# Nanobody mutations at the surface of plethodontid modulating factor

The surface covered by the starting nanobody (VHH) is largely made of loops, with aromatic and aliphatic side chains set among polar ones. It belongs to plethodontid modulating factor from Panagrolaimus sp. JU765, and the sequence used may be one domain of that protein.

Target sequence: MNQLSVLIFFSSFFVSFAQNLVLKACCNGETSCKEFKQPEEMFGIACCGSNPMNQFDEICCDGVTRNRRQGATYIDRCCGNQTLSYDQTCCQGIVHNIPNAECCGNQAYSRSNTNVLCCNSVLNLNVP

Starting nanobody: EVQLVESGGGLVRAGGSLRLSCAASLRTSSSTKQLWGWFRQDPGKEREFVAAIVMLTGRTSYPDSVKGRFTISKDNARNAVYLQMNNLKPEDTAVYYCAVILDFFNSAGDFDYWGQGTQVTVSS

Predicted structure:
Amino acid sequence: MNQLSVLIFFSSFFVSFAQNLVLKACCNGETSCKEFKQPEEMFGIACCGSNPMNQFDEICCDGVTRNRRQGATYIDRCCGNQTLSYDQTCCQGIVHNIPNAECCGNQAYSRSNTNVLCCNSVLNLNVP
Amino acid sequence: EVQLVESGGGLVRAGGSLRLSCAASLRTSSSTKQLWGWFRQDPGKEREFVAAIVMLTGRTSYPDSVKGRFTISKDNARNAVYLQMNNLKPEDTAVYYCAVILDFFNSAGDFDYWGQGTQVTVSS
């Protein structure tokens, strides 16, 4: 379990007018940490392995920090260590650009394709 | 168990406007981590992302097909979201669904709950 630490550090003269808060988030006690400058980022800070991330803009996929895709940013998911958008299908860690597809092992095919058959994770083409 | 109820659909002429509402049937104890979305689908076509909003921050996301015409908004007190649809076109005709992820930060990315849908029909 990676331990999240949030340090709020001010010099004494910053305390009195105070509100350019720079938050440092550190994972696993590391001294070299990531700084976050927007107040709402505090609510989304998490560790992706040892890498601190802002979960509003980033996603953790198998320990790898990824930026969320533009245009559908907030509905991205993971497929292995890659992002998966709503218009994609994940088959055994492989991203396919076929929305709502059927998987046959790590291959994907359209649900409307009646010319294929998946048998023991082997996709058979041109099935009458 | 959370049930989402959409309302505000109907028939409108091209160039017109509609406002959809979606509310949860039960109030959750915390809305700050929630992500709400609108999707649309015609029979035989793929579901299309329309809009999303992060309830804590009000950050929004739209695809290019509706950007500038549609606006998602929230009411944290009522645990509800709205979709203002302006300058409607016949291609906007679809069943519109709302959906929610209750904990966006700890989600596997699938929406937890979906509404039943509300029909929007735009005539020329």
């Amino acid at each position: 379990m990676n331990q999240l630490s949030v340090l709020i550090f001010f010099s004494s003269f910053f305390v009195s007018f105070a509100q350019n808060l720079v938050l440092k988030a550190c994972c696993n006690g590391e001294t070299s940490c990531k700084e976050f400058k927007q107040p709402e980022e505090m609510f989304g800070i998490a560790c992706c392995g040892s890498n601190p991330m802002n979960q509003f803009d980033e996603i953790c996929c198998d320990g790898v920090t990824r930026n969320r895709r533009q245009g559908a940013t907030y509905i991205d998911r993971c497929c292995g260590n890659q992002t998966l958008s709503y218009d994609q299908t994940c088959c055994q860690g492989i991203v396919h650009n076929i929305p709502n597809a059927e998987c046959c092992g790590n291959q994907a095919y359209s649900r409307s394709n009646t010319n294929v058959l998946c048998c023991n994770s082997v996709l058979n083409l041109n099935v009458p | 168990e959370v049930q989402l109820v959409e309302s505000g659909g109907g028939l409108v002429r091209a160039g017109g406007s509609l406002r959809l509402s979606c509310a949860a049937s039960l109030r959750t104890s915390s809305s700050t981590k929630q992500l709400w979305g609108w999707f649309r689908q015609d029979p035989g076509k793929e579901r299309e992302f329309v809009a999303a909003i992060v309830m804590l921050t009000g950050r929004t996301s739209y695809p290019d097909s509706v950007k500038g015409r549609f606006t998602i908004s929230k009411d944290n007190a009522r645990n509800a979201v709205y979709l203002q649809m302006n300058n409607l076109k016949p291609e906007d005709t679809a069943v519109y669904y709302c959906a929610v992820i209750l904990d966006f930060f700890n989600s596997a990315g699938d929406f937890d709950y979906w509404g039943q849908g509300t029909q929007v029909t735009v005539s020329s």

Numbering is sequential along each chain and follows no antibody scheme. At the start, the binder's framework residues F39 and F49 and its CDR3 residue F111 gather around target I75. CDR2 meets target F56, D57 and Y74, while CDR3 also reaches target F43, G44, Q55 and R68.

All structures and effects on binding described here come from computation, not experiment. Each round mutates the running best, initially the starting nanobody, and is compared with it. Mutations are carried forward only when the variant becomes the new running best.

## Round 1: T57S/D110I

Binder T57 in CDR2 grazes target E40, and D110 in CDR3 grazes target R77. With T57S/D110I, the variant is expected to be a weaker binder, and it has no reliable modelled pose. Losing a methyl group or an acidic group near the arginine could each be responsible.

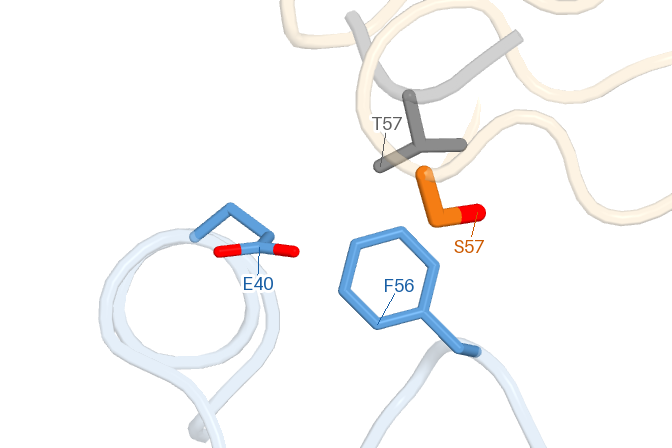
Binder T57S with target E40 and F56; in close-ups the old side chain is gray, the new one orange and target residues blue. The close-ups each come from a single predicted structure, whose polar contacts are dashed; some don't hold up in repeat predictions, and the text doesn't count them.

## Round 2: T57A/S61Y

T57A shortens the binder residue beside target E40, while S61Y enlarges a CDR2 serine that rests against target Y74. The pair is expected to reduce affinity. The variant's placement is uncertain, so crowding by the new tyrosine is only one possible explanation.

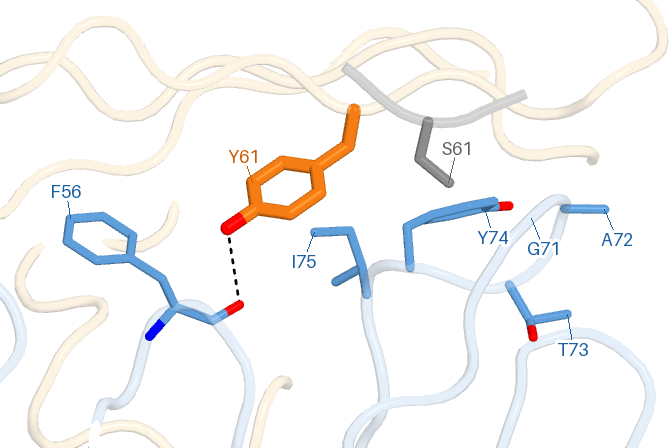
Binder S61Y with target F56 and the G71–I75 stretch.

## Round 3: S61F

S61F alone replaces the same serine next to target Y74. It is predicted to be damaging, and no dependable pose emerges. Together with round 2, this suggests that the site has little room for an aromatic ring, with or without a hydroxyl group.

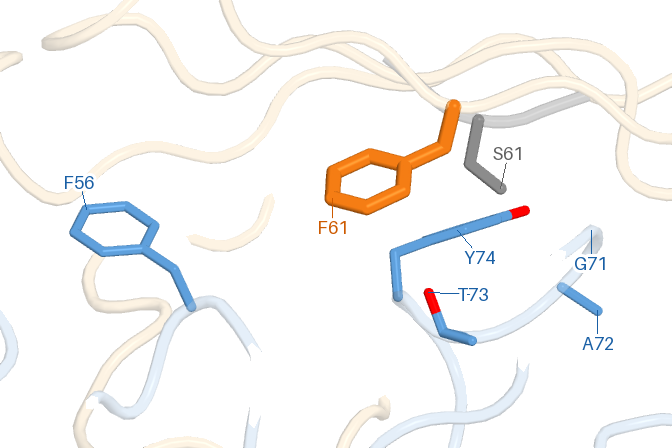
Binder S61F with target F56, G71, A72, T73 and Y74.

## Round 4: S107P

Binder S107 in CDR3 has no consistent contact with the target. With S107P the modelled interface improves, and this variant becomes the running best. The proline lies against target I59, and the backbone of binder F104 gains a hydrogen bond to target R68. Proline probably offers a nonpolar surface to the isoleucine while holding CDR3 in a useful shape.

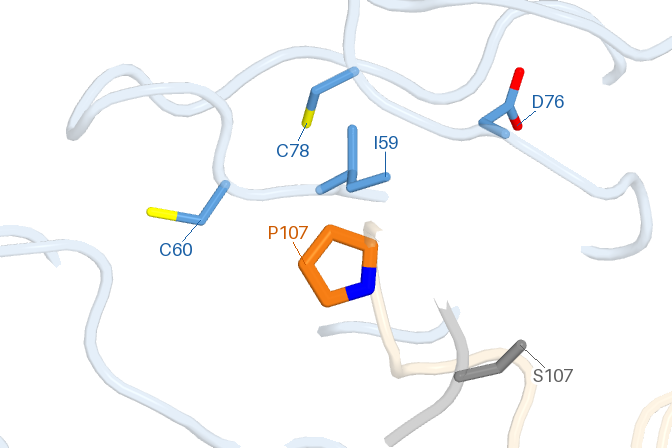
Binder S107P with target I59, C60, D76 and C78, the old binder superimposed on the new pose.

## Round 5: T32R/P107S

T32R replaces a CDR1 threonine touching target F43, and P107S removes the proline beside target I59. The combination is expected to reduce affinity, and the complex cannot be modelled with confidence. Undoing the previous gain could be enough to explain this, leaving the arginine's own effect unknown.

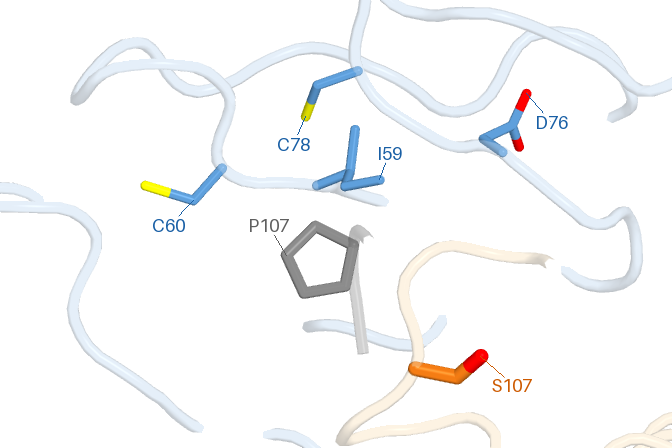
Binder P107S with target I59, C60, D76 and C78, the variant superimposed on the earlier design's pose.

## Round 6: W36F/F105A

Binder W36 in CDR1 makes no steady target contact, whereas F105 in CDR3 spreads across target F43, G44, Q55 and F56. With W36F/F105A, the modelled interface deteriorates. F36 also stays clear of the target, and A105 retains only Q55, although binder S61 gains a hydrogen bond to the target T73 backbone. Lost aromatic packing is a plausible cost, but changing the tryptophan could also disturb the nanobody itself.

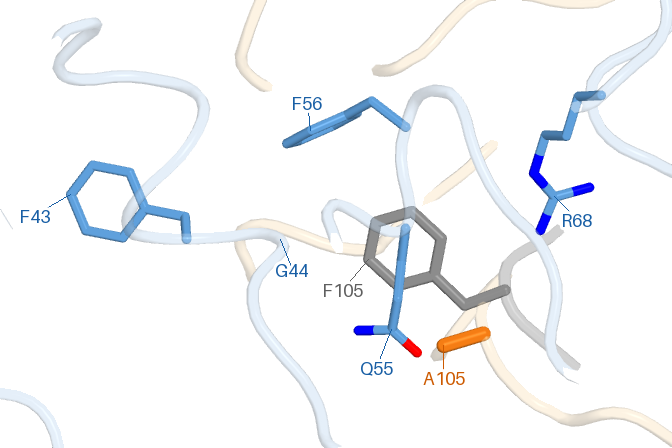
Binder F105A with target F43, G44, Q55, F56 and R68.

## Round 7: F105A/A108S

F105A again removes the ring from that patch, now alongside A108S at a CDR3 position that brushes target R77. This variant is expected to be a weaker binder. S108 still only brushes R77, and A105 keeps just Q55. Binder F104 loses its packing against target R68 and P107 leaves target I59, suggesting that CDR3 sits less snugly in this variant.

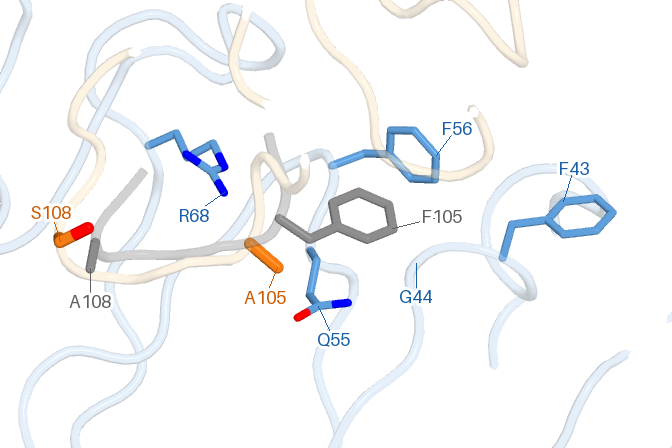
Binder F105A/A108S with target F43, G44, Q55, F56 and R68.

## Round 8: L35F/F104G

Binder L35 in CDR1 contacts target Y74 and I75. F104 lies against target F56 and R68, and its backbone hydrogen-bonds to R68. L35F/F104G is predicted to be severely damaging, with no trustworthy pose. Glycine removes the ring and loosens the loop, while phenylalanine may crowd position 35; these effects cannot be separated.

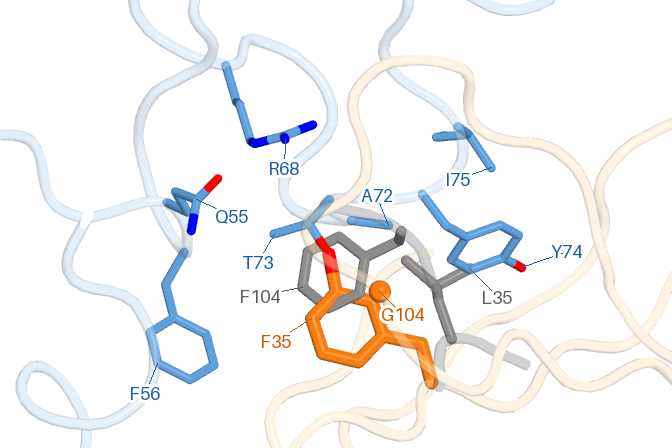
Binder L35F/F104G with target Q55, F56, R68 and the A72–I75 stretch.

## Round 9: G109L

Binder G109 in CDR3 makes only marginal contact with target R77. G109L is expected to reduce affinity, and it leaves the binding pose unresolved. The loop may need glycine's backbone freedom here, or there may be no space for a leucine.

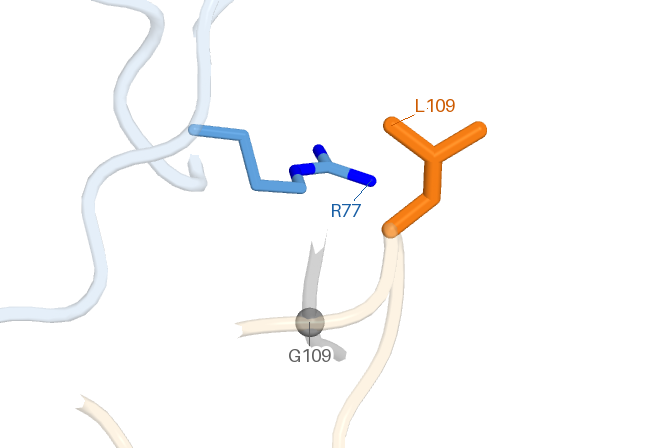
Binder G109L with target R77, the variant superimposed on the earlier design's pose.

## Round 10: V54T/F104I

V54T adds polarity to a CDR2 residue touching target F56, and F104I replaces the ring against target F56 and R68. The variant is expected to be a much weaker binder and cannot be placed reliably. Both replacements of F104 thus accompany large predicted losses. This suggests a need for its flat ring, although neither is tested alone.

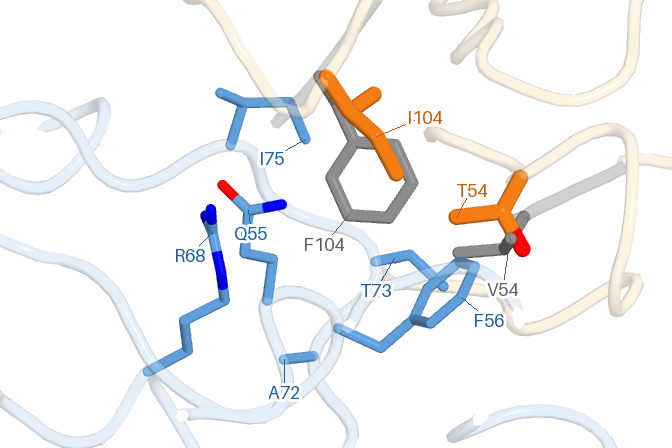
Binder V54T/F104I with target Q55, F56, R68, A72, T73 and I75.

## Round 11: T57I/A108S

In the running best, binder T57 contacts target E40 and F56, and A108 skims target R77. T57I/A108S is expected to enhance affinity greatly, and both mutations are carried into the new running best.

I57 keeps the threonine's partners, while S108 has no steady target contact. Binder F49 now reaches target G71, and S61 packs against target Y74 and hydrogen-bonds to the T73 backbone. A larger nonpolar side chain plausibly suits target F56, which would fit the setbacks with serine and alanine at position 57. Neither mutation is isolated, however, so the credit belongs to the pair.

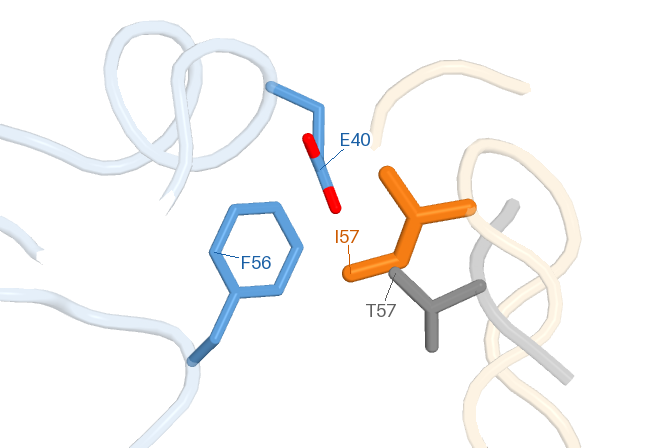
Binder T57I with target E40 and F56.

## Round 12: L35A/F105A

Binder L35 now touches target Y74, and F105 still covers target F43, G44, Q55 and F56. L35A/F105A is predicted to be advantageous, and the variant takes over as the running best.

A35 keeps Y74, while A105 keeps Q55 and forms a backbone-to-backbone hydrogen bond with target C60. Binder I57 exchanges target E40 for F43, R59 gains target F56, and F104 gains target Q55. The salt bridge from binder R59 to target D57 disappears, as does a backbone hydrogen bond from binder P107 to target C78.

Smaller side chains may let the binder settle differently, with I57 taking over the contact with F43. F105A appears in weaker predicted designs in rounds 6 and 7, so its value seems to depend on its partners, perhaps I57 or A35.

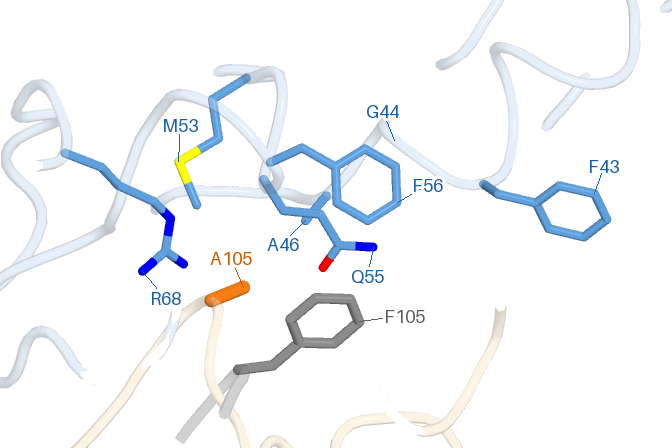
Binder F105A with target F43, G44, A46, M53, Q55, F56 and R68.

## Round 13: A52N/A105Q

Binder A52 in CDR2 lightly touches target T73, Y74 and I75, while A105 meets target Q55 and the C60 backbone. With A52N/A105Q the modelled interface deteriorates sharply, and no convincing pose remains. Both mutations put larger polar groups close to the target, where they may lack space or hydrogen-bond partners.

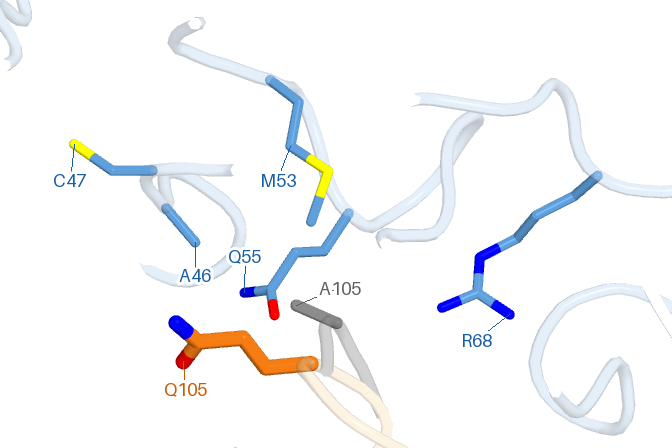
Binder A105Q with target A46, C47, M53, Q55 and R68.

## Round 14: P107Q/D110Q

Binder P107 now nestles against target I59, R77 and C78, and D110 grazes R77. P107Q/D110Q is expected to reduce affinity substantially.

Q107 contacts target C60 and C78 and hydrogen-bonds to the C60 backbone, while Q110 remains at the edge of R77. The binder R59 salt bridge returns, but packing is lost between binder A35, I57 and F104 and target Y74, F43 and R68, respectively. The polar gains apparently fail to offset that loss. A more flexible CDR3 or the missing negative charge could contribute.

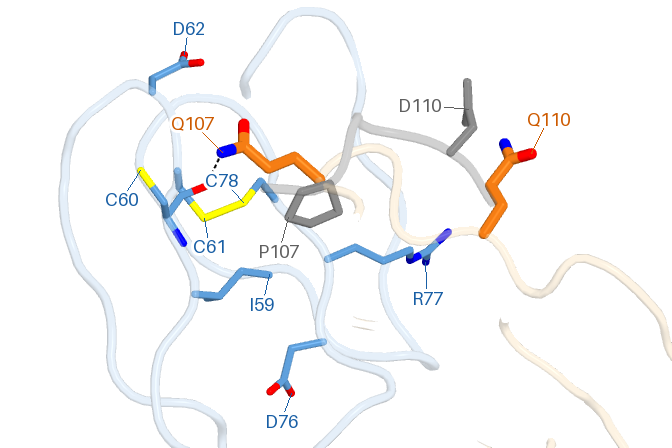
Binder P107Q/D110Q with target I59, C60, C61, D62, D76, R77 and C78.

## Round 15: A52V

A52V enlarges the alanine that just reaches target T73, Y74 and I75. It is predicted to be damaging. Valine does make firmer contact with Y74 and I75, but binder F39 loses target Y86, F49 loses target A72, and S61 loses its hydrogen bond to the target T73 backbone. The added bulk probably props the surfaces apart, which also fits the result with asparagine.

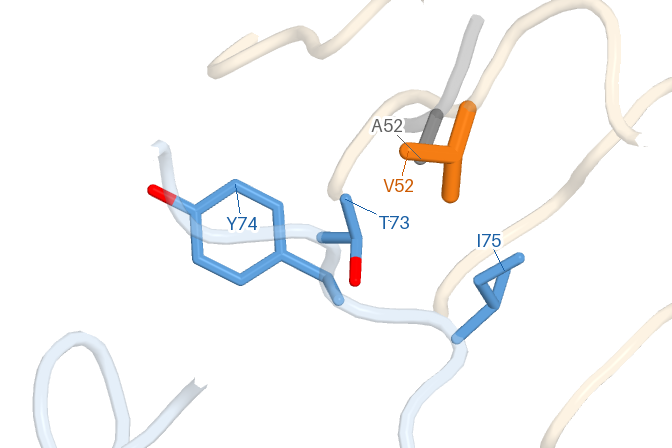
Binder A52V with target T73, Y74 and I75.

## Round 16: S61L/S108M

Binder S61 touches target T73 and Y74 and hydrogen-bonds to the T73 backbone. In this running best, the S108 backbone pairs with that of target C78. S61L/S108M is expected to give a far weaker binder, whose pose is uncertain. Leucine lacks a hydroxyl and may crowd position 61, as the aromatic residues seem to, though methionine could share the blame.

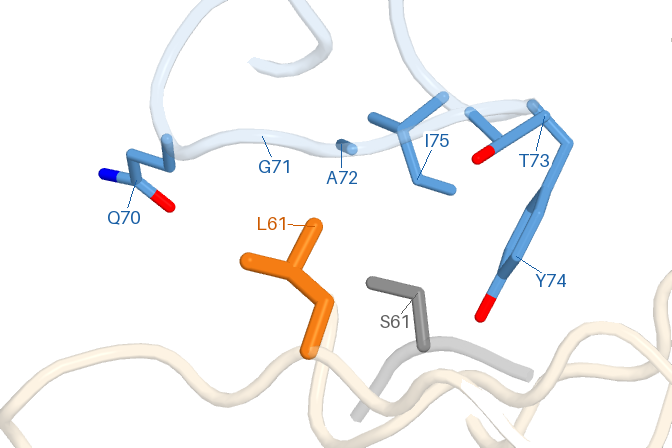
Binder S61L with the target Q70–I75 stretch.

## Round 17: L56F/T60N

In CDR2, binder L56 contacts target F43, and T60 brushes target Y74. L56F/T60N is predicted to be tolerated, with essentially no change, so the running best stands. The new phenylalanine still meets target F43, and N60 has no steady contact. Either nonpolar side chain appears adequate at position 56.

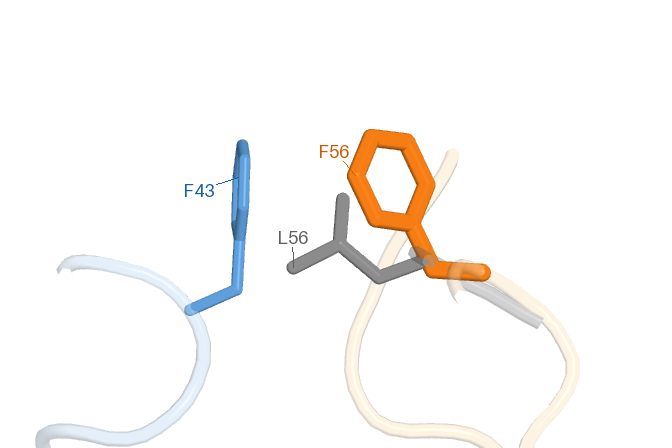
Binder L56F with target F43.

## The final design

The best design overall comes from round 12 and carries L35A/T57I/F105A/S107P/A108S. Its interface is modelled with confidence, and it is expected to be a much stronger binder than the starting nanobody.

Final nanobody: EVQLVESGGGLVRAGGSLRLSCAASLRTSSSTKQAWGWFRQDPGKEREFVAAIVMLIGRTSYPDSVKGRFTISKDNARNAVYLQMNNLKPEDTAVYYCAVILDFANPSGDFDYWGQGTQVTVSS

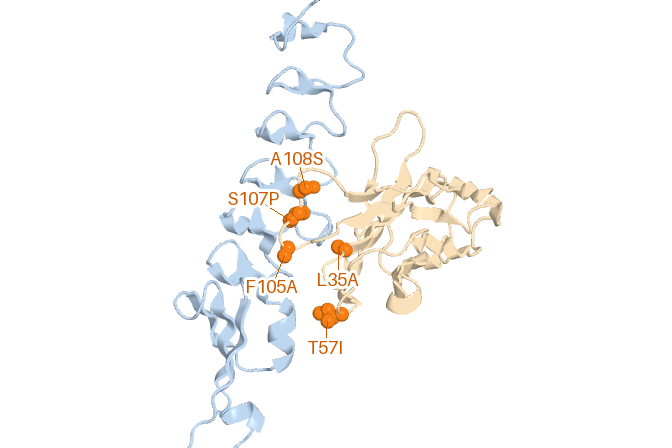
The final complex, with the target in pale blue, the binder in pale orange and side chains that differ from the start as orange spheres.

## What this target wants from a binder

The predictions favor nonpolar cover for the target's exposed hydrophobic residues. Binder F39, F49, I101 and F111 surround target I75, while I57 spans target F43 and F56, assisted at F43 by leucine or phenylalanine at position 56. An aromatic residue appears preferable at binder position 104, where it meets target Q55, F56, R68 and Y74.

They also favor a CDR3 that brings its backbone close to the target. Proline at binder position 107 lies against target I59, and the backbones of F104, A105, S108 and G109 hydrogen-bond to target R68, C60, C78 and R77, respectively. Glycine is preferred to leucine at 109, while alanine at 105 is favored only in the combination that includes A35 and I57.

Beside the target's T73–I75 loop, the models favor small residues: alanine at binder position 52 and serine at 61. They argue against adding bulk at either site, replacing P107 or F104, or trading distributed packing for a new hydrogen bond or salt bridge.